# Designing a nanobody against a Salinibacterium response regulator

The target is a response regulator transcription factor from Salinibacterium, possibly just one domain of it. All structures and outcomes here come from computer prediction, so real binding could differ.

Target sequence: MRLGPTVLLLRRQQDVAADTDALLDAGLTRRQADVLIALARTGGSNNELARELGMSESTVKKHLEGVFRVLQVTSRAAAVLQLRELTG

Starting nanobody: QVQLQESGGGLVQPGGSLRLSCAASGSIVSDYNVGWYRQPPGKQREWVATIFRNGKLRYADSVKGRFAISRDNAKNTVYLQMNDLKPEDTAVYYCNAVLGEGESWGQGTQVTVSS

Co-folded model of the target and the binder:
């Protein structure tokens, strides 16, 4: 099987786009979806997510609180599990 | 802006059943993720079940197999069917509706399970 860098990048972009669509369909805003996808990919702290996404740490925290409300969960781990169930 | 009103609570014996209603007005309920929560006496509010706008269902482990959430779009209402009720299910039950950064709560309905 031949998977070059361009093919791998396209598959990763398609995976992110599909995940984003599923999360928007589940009621998240675009920024809430961006934060959740980054959390699921990296497991990062709010500070690390802030650096990756170009946001302040407080803005990441605000979006994660919104994610928890929309997905009706109370933890980062439960939110990541919900992403996988919504996209799986 | 969606407004929610719960009904259907009451006093029931262990092993009994109740159906709670969460009637929505001001917006279409199927646009929202709708959850049921409960607050037992002296305890913090806890999540019970969710019906997502896309129709997917989720339940807390403590109620799986006994409770069923459903939605009737014609009546703009979400239901929680509660079977095999136990004293531990005694609580005020609330529904909420969430979309994006918006969240609305009902005022709650009391469910009491006692012999």
């Amino acid at each position: 099987m031949r998977l070059g860098p361009t093919v791998l990048l396209l598959r990763r972009q398609q995976d992110v786009a599909a995940d984003t669509d599923a999360l928007l369909d589940a009621g998240l805003t675009r920024r809430q979806a961006d934060v959740l996808i980054a959390l699921a990919r990296t497991g990062g702290s709010n500070n690390e997510l802030a650096r990756e996404l170009g946001m302040s740490e407080s803005t990441v925290k605000k979006h994660l609180e919104g994610v928890f409300r929309v997905l009706q969960v109370t933890s980062r781990a439960a939110a990541v599990l919900q992403l996988r169930e919504l996209t799986g | 802006q969606v407004q929610l009103q719960e009904s259907g609570g009451g006093l029931v014996q262990p092993g009994g059943s109740l159906r709670l209603s969460c009637a929505a007005s001001g917006s279409i309920v199927s646009d929202y993720n709708v959850g049921w929560y409960r607050q037992p006496p002296g305890k913090q509010r806890e999540w019970v079940a969710t019906i997502f706008r896309n129709g997917k269902l989720r339940y807390a482990d403590s109620v799986k197999g006994r409770f069923a959430i459903s939605r009737d779009n014609a009546k703009n209402t979400v239901y929680l069917q509660m079977n095999d009720l136990k004293p531990e299910d005694t609580a005020v039950y609330y529904c909420n509706a969430v979309l994006g950064e918006g969240e609305s709560w009902g005022q709650g309905t009391q469910v009491t399970v006692s012999s």

Residues are numbered sequentially along each chain, without an antibody numbering scheme.

The starting design leans heavily on the target's backbone. In CDR1, N33 hydrogen-bonds to the main chain of target A26 and V70. In CDR2, R53 does the same with target L24 and D25, K56 with target E85, and R58 with target L71 and Q72. R58 also bonds to target Q82, while binder F52 rests against target L71.

Binder Y37, T50 and N96 gather around target Q72. In CDR3, V98 lies against target R69 and V70, L99 covers target G27, and the backbone of G100 bonds to target G27 and Q32. Every replacement below is in the nanobody, and each mutant is built on and compared with the best design so far.

## Around the target's Q72

Problem: What does V34H+G35Q+F52L do?

Solution: It is predicted to be strongly deleterious. V34 and G35 only graze target Q72. H34 makes no lasting contact, and although Q35 bonds to that glutamine, binder T50 loses its hold on it. L52 gives up the phenylalanine's contact with target L71 and only skims nearby residues. Crowding at 35 or the loss of the ring at 52 could be responsible.

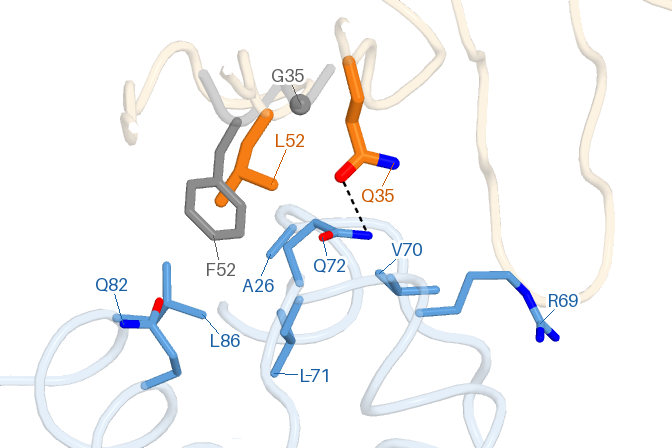
F52L and G35Q near target A26, V70, L71 and Q72, with old side chains in gray, new ones in orange and target residues in blue. Throughout, dashed lines are the polar contacts of just the one model drawn; the text goes by what most predictions agree on, which may be fewer bonds.

Problem: How does G35L+K56L+R58Y fare?

Solution: The prediction is strongly deleterious, and the binder can no longer be placed reliably. Leucine cannot supply K56's hydrogen bond to the backbone of target E85, and tyrosine is unlikely to reproduce R58's several bonds around target L71, Q72 and Q82. L35 also adds bulk, so the blame cannot be assigned.

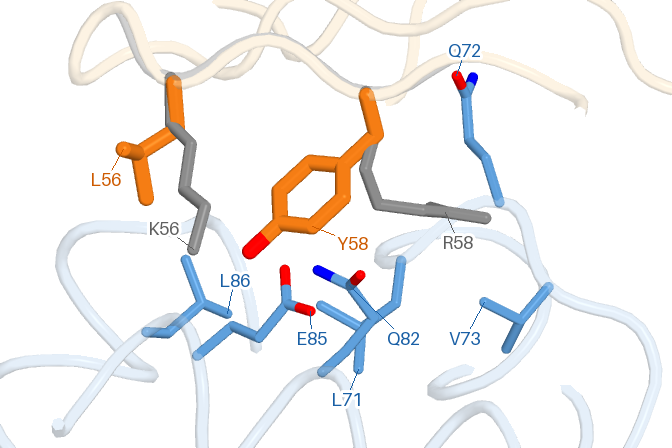
R58Y and K56L laid onto the earlier design's pose, near target L71, Q72, Q82 and E85.

Problem: What is the effect of G35A alone?

Solution: It is predicted to be deleterious. Alanine brushes target Q72 just as glycine does. Elsewhere, binder N54 gains contact with target D25, and G100 loses its bond to target Q32. The local contacts explain little, but position 35 may lack room for even a methyl group.

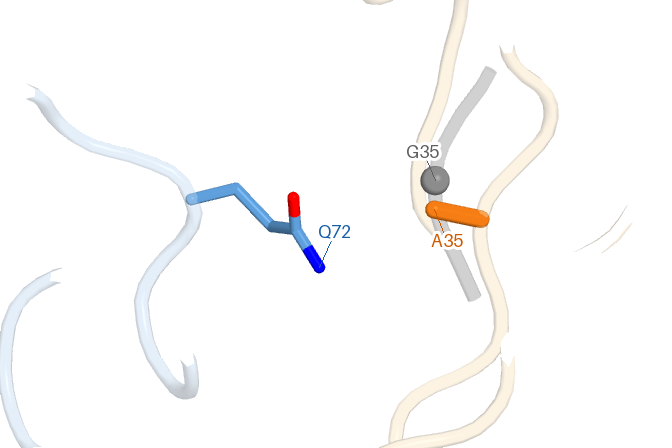
G35A beside target Q72.

## CDR3 and its neighbouring loops

Problem: What follows from L99I?

Solution: The replacement is predicted to be neutral, and leucine stays. Both side chains lie against target G27, whose exposed backbone seems to accept either greasy shape.

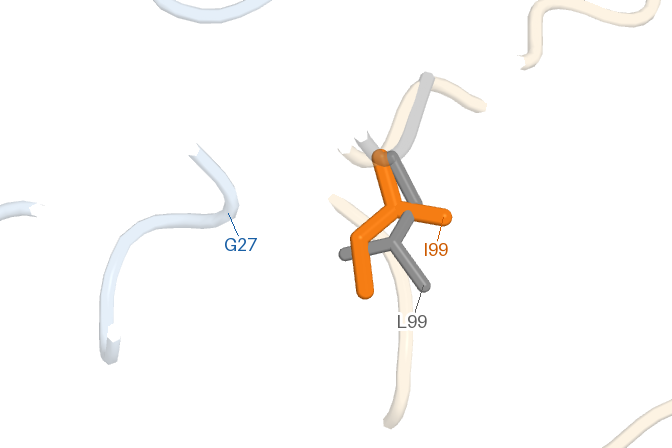
L99I beside target G27.

Problem: What happens with N33I+F52N+E103R?

Solution: A strongly deleterious effect is predicted, with no dependable binding mode. Isoleucine lacks the amide with which N33 bonds to the backbone of target A26 and V70. N52 puts a small polar group where a ring meets target L71, and R103 brings positive charge near target R69, which E103 grazes. Any of these could hurt.

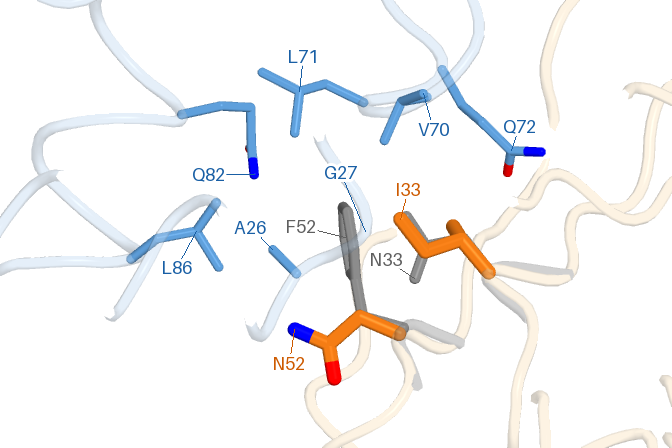
N33I and F52N laid onto the earlier design's pose, near target A26, V70 and L71.

Problem: How does G100S compare?

Solution: It is predicted to be deleterious. The glycine's backbone bonds to target G27 and Q32 give way to one with target R69, and binder L99 comes off target G27. Glycine may allow a loop shape that residues with side chains adopt less easily.

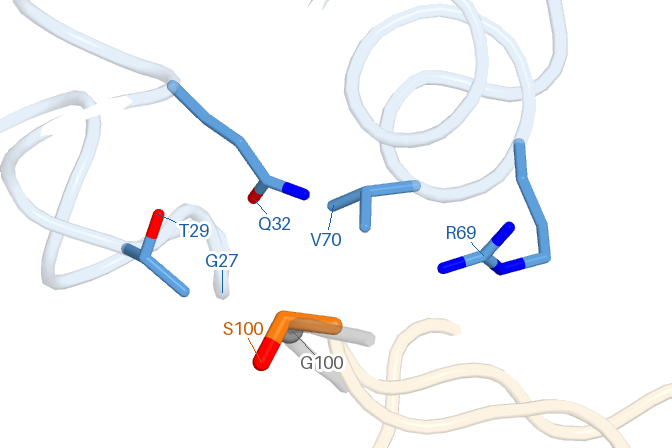
G100S with target G27, Q32 and R69.

Problem: What does V98L bring?

Solution: This mutant is predicted to be strongly deleterious. Leucine meets target R69 and V70 as valine does, but binder N33 loses its bond to target V70. Binder T50 also releases target Q72, while Y37 and W47 gain contacts with it. The longer side chain probably nudges the surrounding interface out of position.

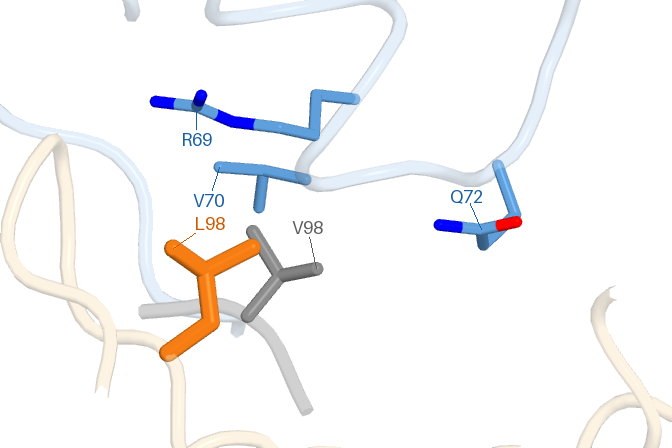
V98L against target R69, V70 and Q72.

Problem: What comes of T50M+F52Y+L99V?

Solution: The combination is predicted to be beneficial and becomes the best design so far. Y52 keeps the ring's contact with target L71, extends to target A26 and L86, and adds a hydrogen bond to target Q82. M50 lies against target Q72 without threonine's hydrogen bond, but framework W47 now supplies one. V99 still covers target G27. Tyrosine suits this greasy patch with a polar edge, although its contribution is not isolated.

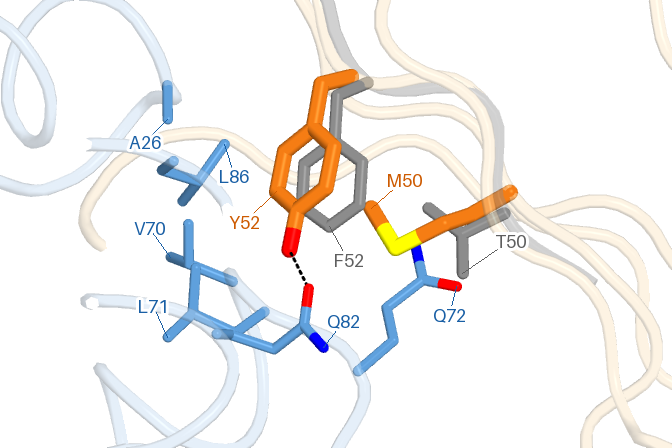
F52Y and T50M among target A26, L71, Q72, Q82 and L86.

Problem: What does N33D+R58S+G100A do to this design?

Solution: The result is predicted to be strongly deleterious, leaving the binder's position uncertain. Unlike asparagine, aspartate cannot donate hydrogen bonds to the backbone of target A26 and V70. Serine is probably too short to reach R58's partners, target L71, Q72 and Q82. Alanine may also disturb the loop at target G27 and Q32.

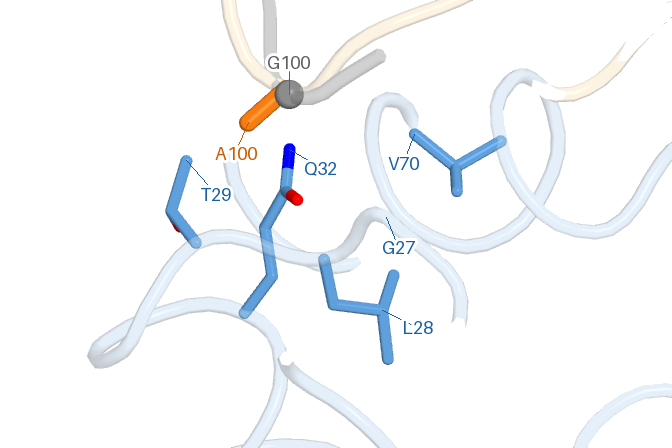
G100A laid onto the earlier design's pose, near target G27, T29 and Q32.

## The rim of the interface

Problem: What is the effect of G102E?

Solution: It is predicted to be beneficial and is carried forward. Neither glycine nor glutamate holds a steady contact with the target, so the contacts do not explain the gain. An effect on the shape or charge of CDR3 is possible.

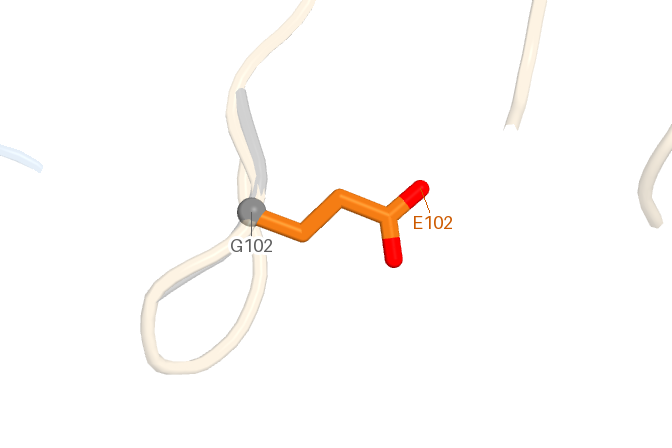
G102E, with no target residue close enough to be drawn.

Problem: How does S30R+D31H+E103Q fare?

Solution: It is predicted to be strongly deleterious. Positions 30 and 31 stay clear of the target before and after, and Q103 rests against target R69, which E103 only grazes. Binder W47 loses its bond to target Q72 as Y37 gains one, and Y52 leaves target A26 while bonding to the backbone of target L71. Removing two acids and adding an arginine may be unfavourable near target R69, but the cause is unclear.

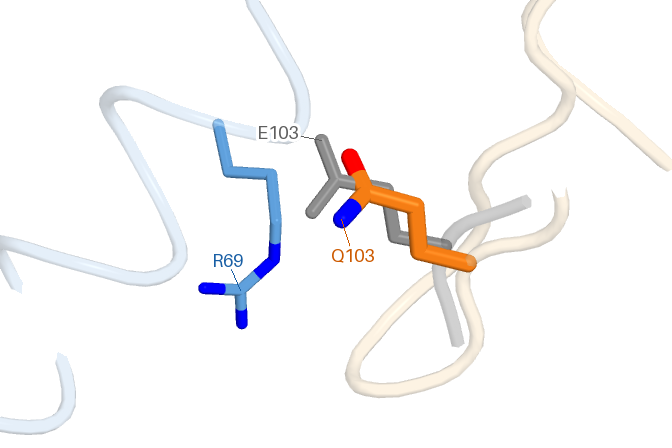
E103Q beside target R69.

## The loops facing the target's D25 to Q32 and Q82

Problem: What happens with G100Q?

Solution: A strongly deleterious outcome is predicted. Glutamine keeps the backbone bond to target G27 and reaches target T29, but the bond to target Q32 disappears. Binder W47 and Y52 shift as in the previous mutant. Serine loses the same Q32 bond, which suggests that this spot needs glycine's small size or flexibility.

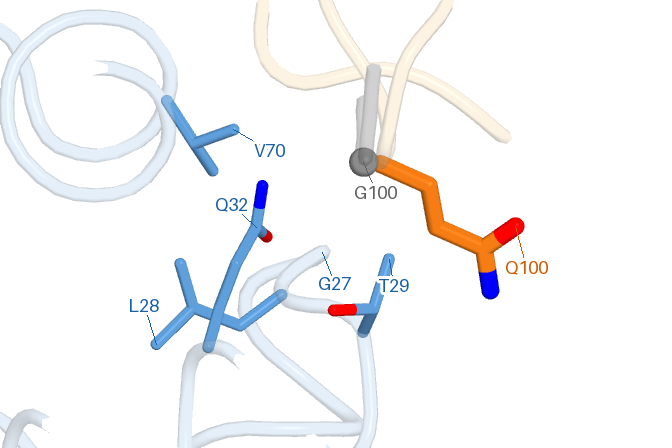
G100Q with target G27, T29 and Q32.

Problem: What follows from R53I+R58L+E103Q?

Solution: The mutant is predicted to be strongly deleterious and has no trustworthy placement. R53 bonds to the backbone of target D25, and R58 to that of target L71 and Q72. Arginine's reach and multiple donors suit backbone carbonyls, whereas isoleucine and leucine side chains cannot bond to them. Q103 also removes a negative charge near target R69.

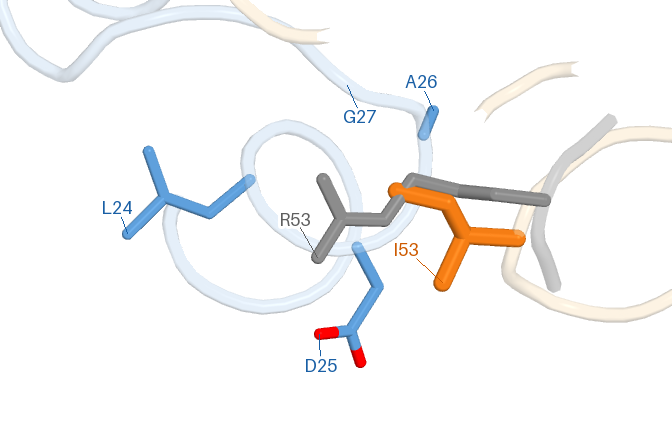
R53I near target L24, D25, A26 and G27.

Problem: How does G35L+Y52I+E101D compare?

Solution: The prediction is strongly deleterious, with no clear docking arrangement. Isoleucine lacks both the ring that covers target A26, L71 and L86 and the hydroxyl that bonds to target Q82. L35 adds bulk where even alanine is unfavourable. D101 shortens an acid that lightly touches target T29, Q32 and K62, with unknown effect.

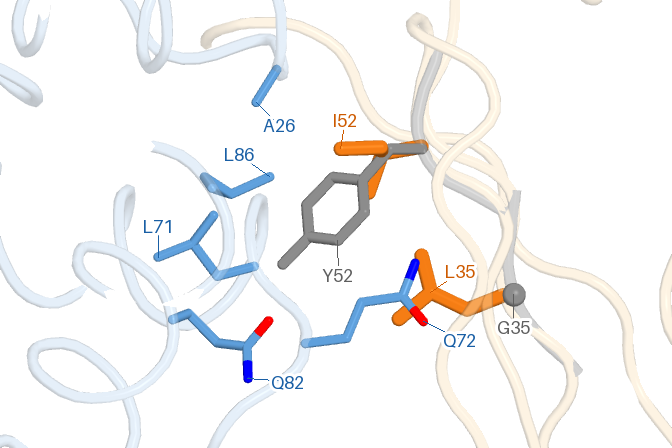
Y52I and G35L laid onto the earlier design's pose, near target A26, L71, Q72, Q82 and L86.

Problem: What does I28S+S30R+V98A do?

Solution: It is predicted to be beneficial, and all three replacements are kept. Positions 28 and 30 have no lasting target contact in either form. A98 only skims target R69 and V70, where valine sits snugly, and binder E103 now rests against target R69. Given the V98L result, less bulk may let the loop settle, though the CDR1 replacements could also contribute. S30R also appears in an earlier deleterious mutant, so its own effect is unresolved.

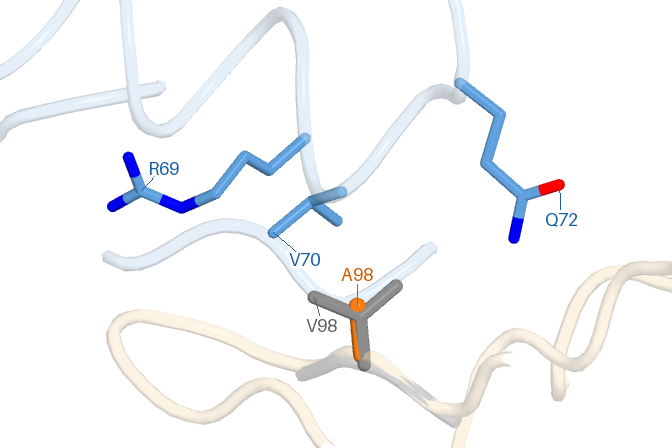
V98A beside target R69, V70 and Q72.

Problem: What comes of N54M+R58K+N96D?

Solution: It is predicted to be strongly deleterious, and the complex is no longer well defined. N54 only brushes target D25, A26 and L86, and N96 only brushes target Q72. Lysine keeps R58's charge but lacks the broad guanidinium group that bridges target L71, Q72 and Q82. That is a plausible cause, though M54 or the new charge at D96 may matter too.

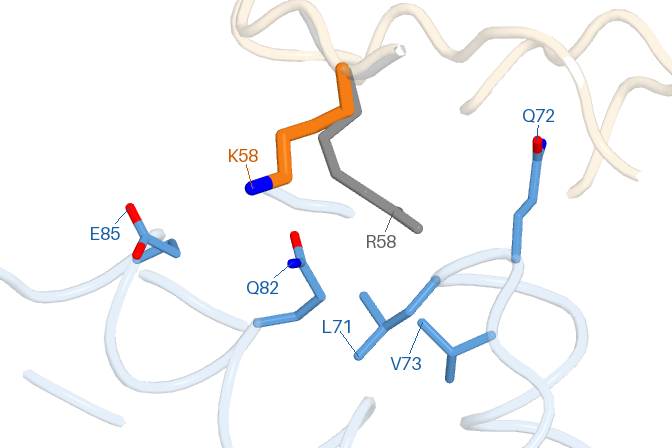
R58K laid onto the earlier design's pose, near target L71, Q72 and Q82.

Problem: What is the effect of Y52G alone?

Solution: It is predicted to be strongly deleterious, and no reliable placement remains. Glycine removes the side chain that covers target A26, L71 and L86 and bonds to target Q82. Since nothing else is replaced, this points to Y52 as an anchor.

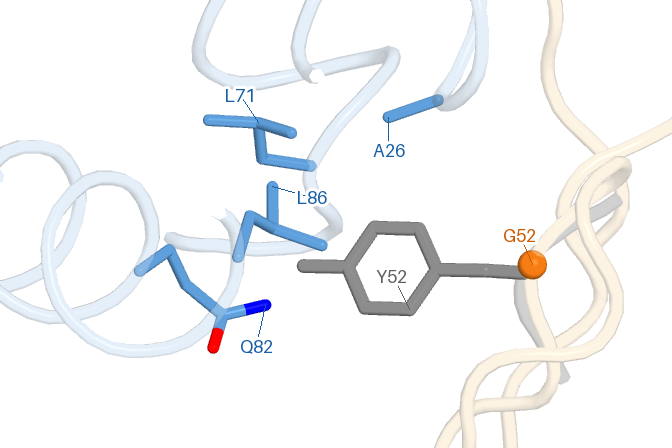
Y52G near target A26, L71, Q82 and L86.

## What this target wants

The best design overall carries I28S+S30R+T50M+F52Y+V98A+L99V+G102E. It is predicted to be a large improvement on the start, and its interface is modelled with confidence.

Final nanobody: QVQLQESGGGLVQPGGSLRLSCAASGSSVRDYNVGWYRQPPGKQREWVAMIYRNGKLRYADSVKGRFAISRDNAKNTVYLQMNDLKPEDTAVYYCNAAVGEEESWGQGTQVTVSS

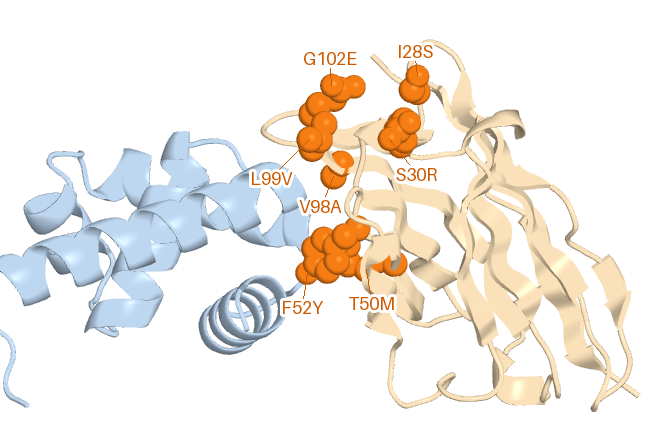
The whole final complex, with the target in pale blue, the binder in pale orange and side chains that differ from the start as orange spheres.

The predictions favor an aromatic residue at binder position 52, with tyrosine covering target A26, L71 and L86 and bonding to target Q82. Around it, they favor hydrogen-bond donors facing the target's backbone: N33, R53, K56 and R58. Every mutant that replaces one of these fares badly, although always alongside other replacements.

Target Q72 is well served by binder Y37, W47 and M50, with glycine left at 35. In CDR3, the predictions favor a small residue at 98, an aliphatic one at 99 and glycine at 100. They also favor an acidic stretch from 101 to 103. In the final model, E101 bonds to target Q32 and forms a salt bridge with target R69, which E103 also contacts.

The replacements to avoid, on these predictions, are those that add a side chain at 35 or 100, enlarge 98, remove the ring at 52 or strip away the donors to the target's backbone.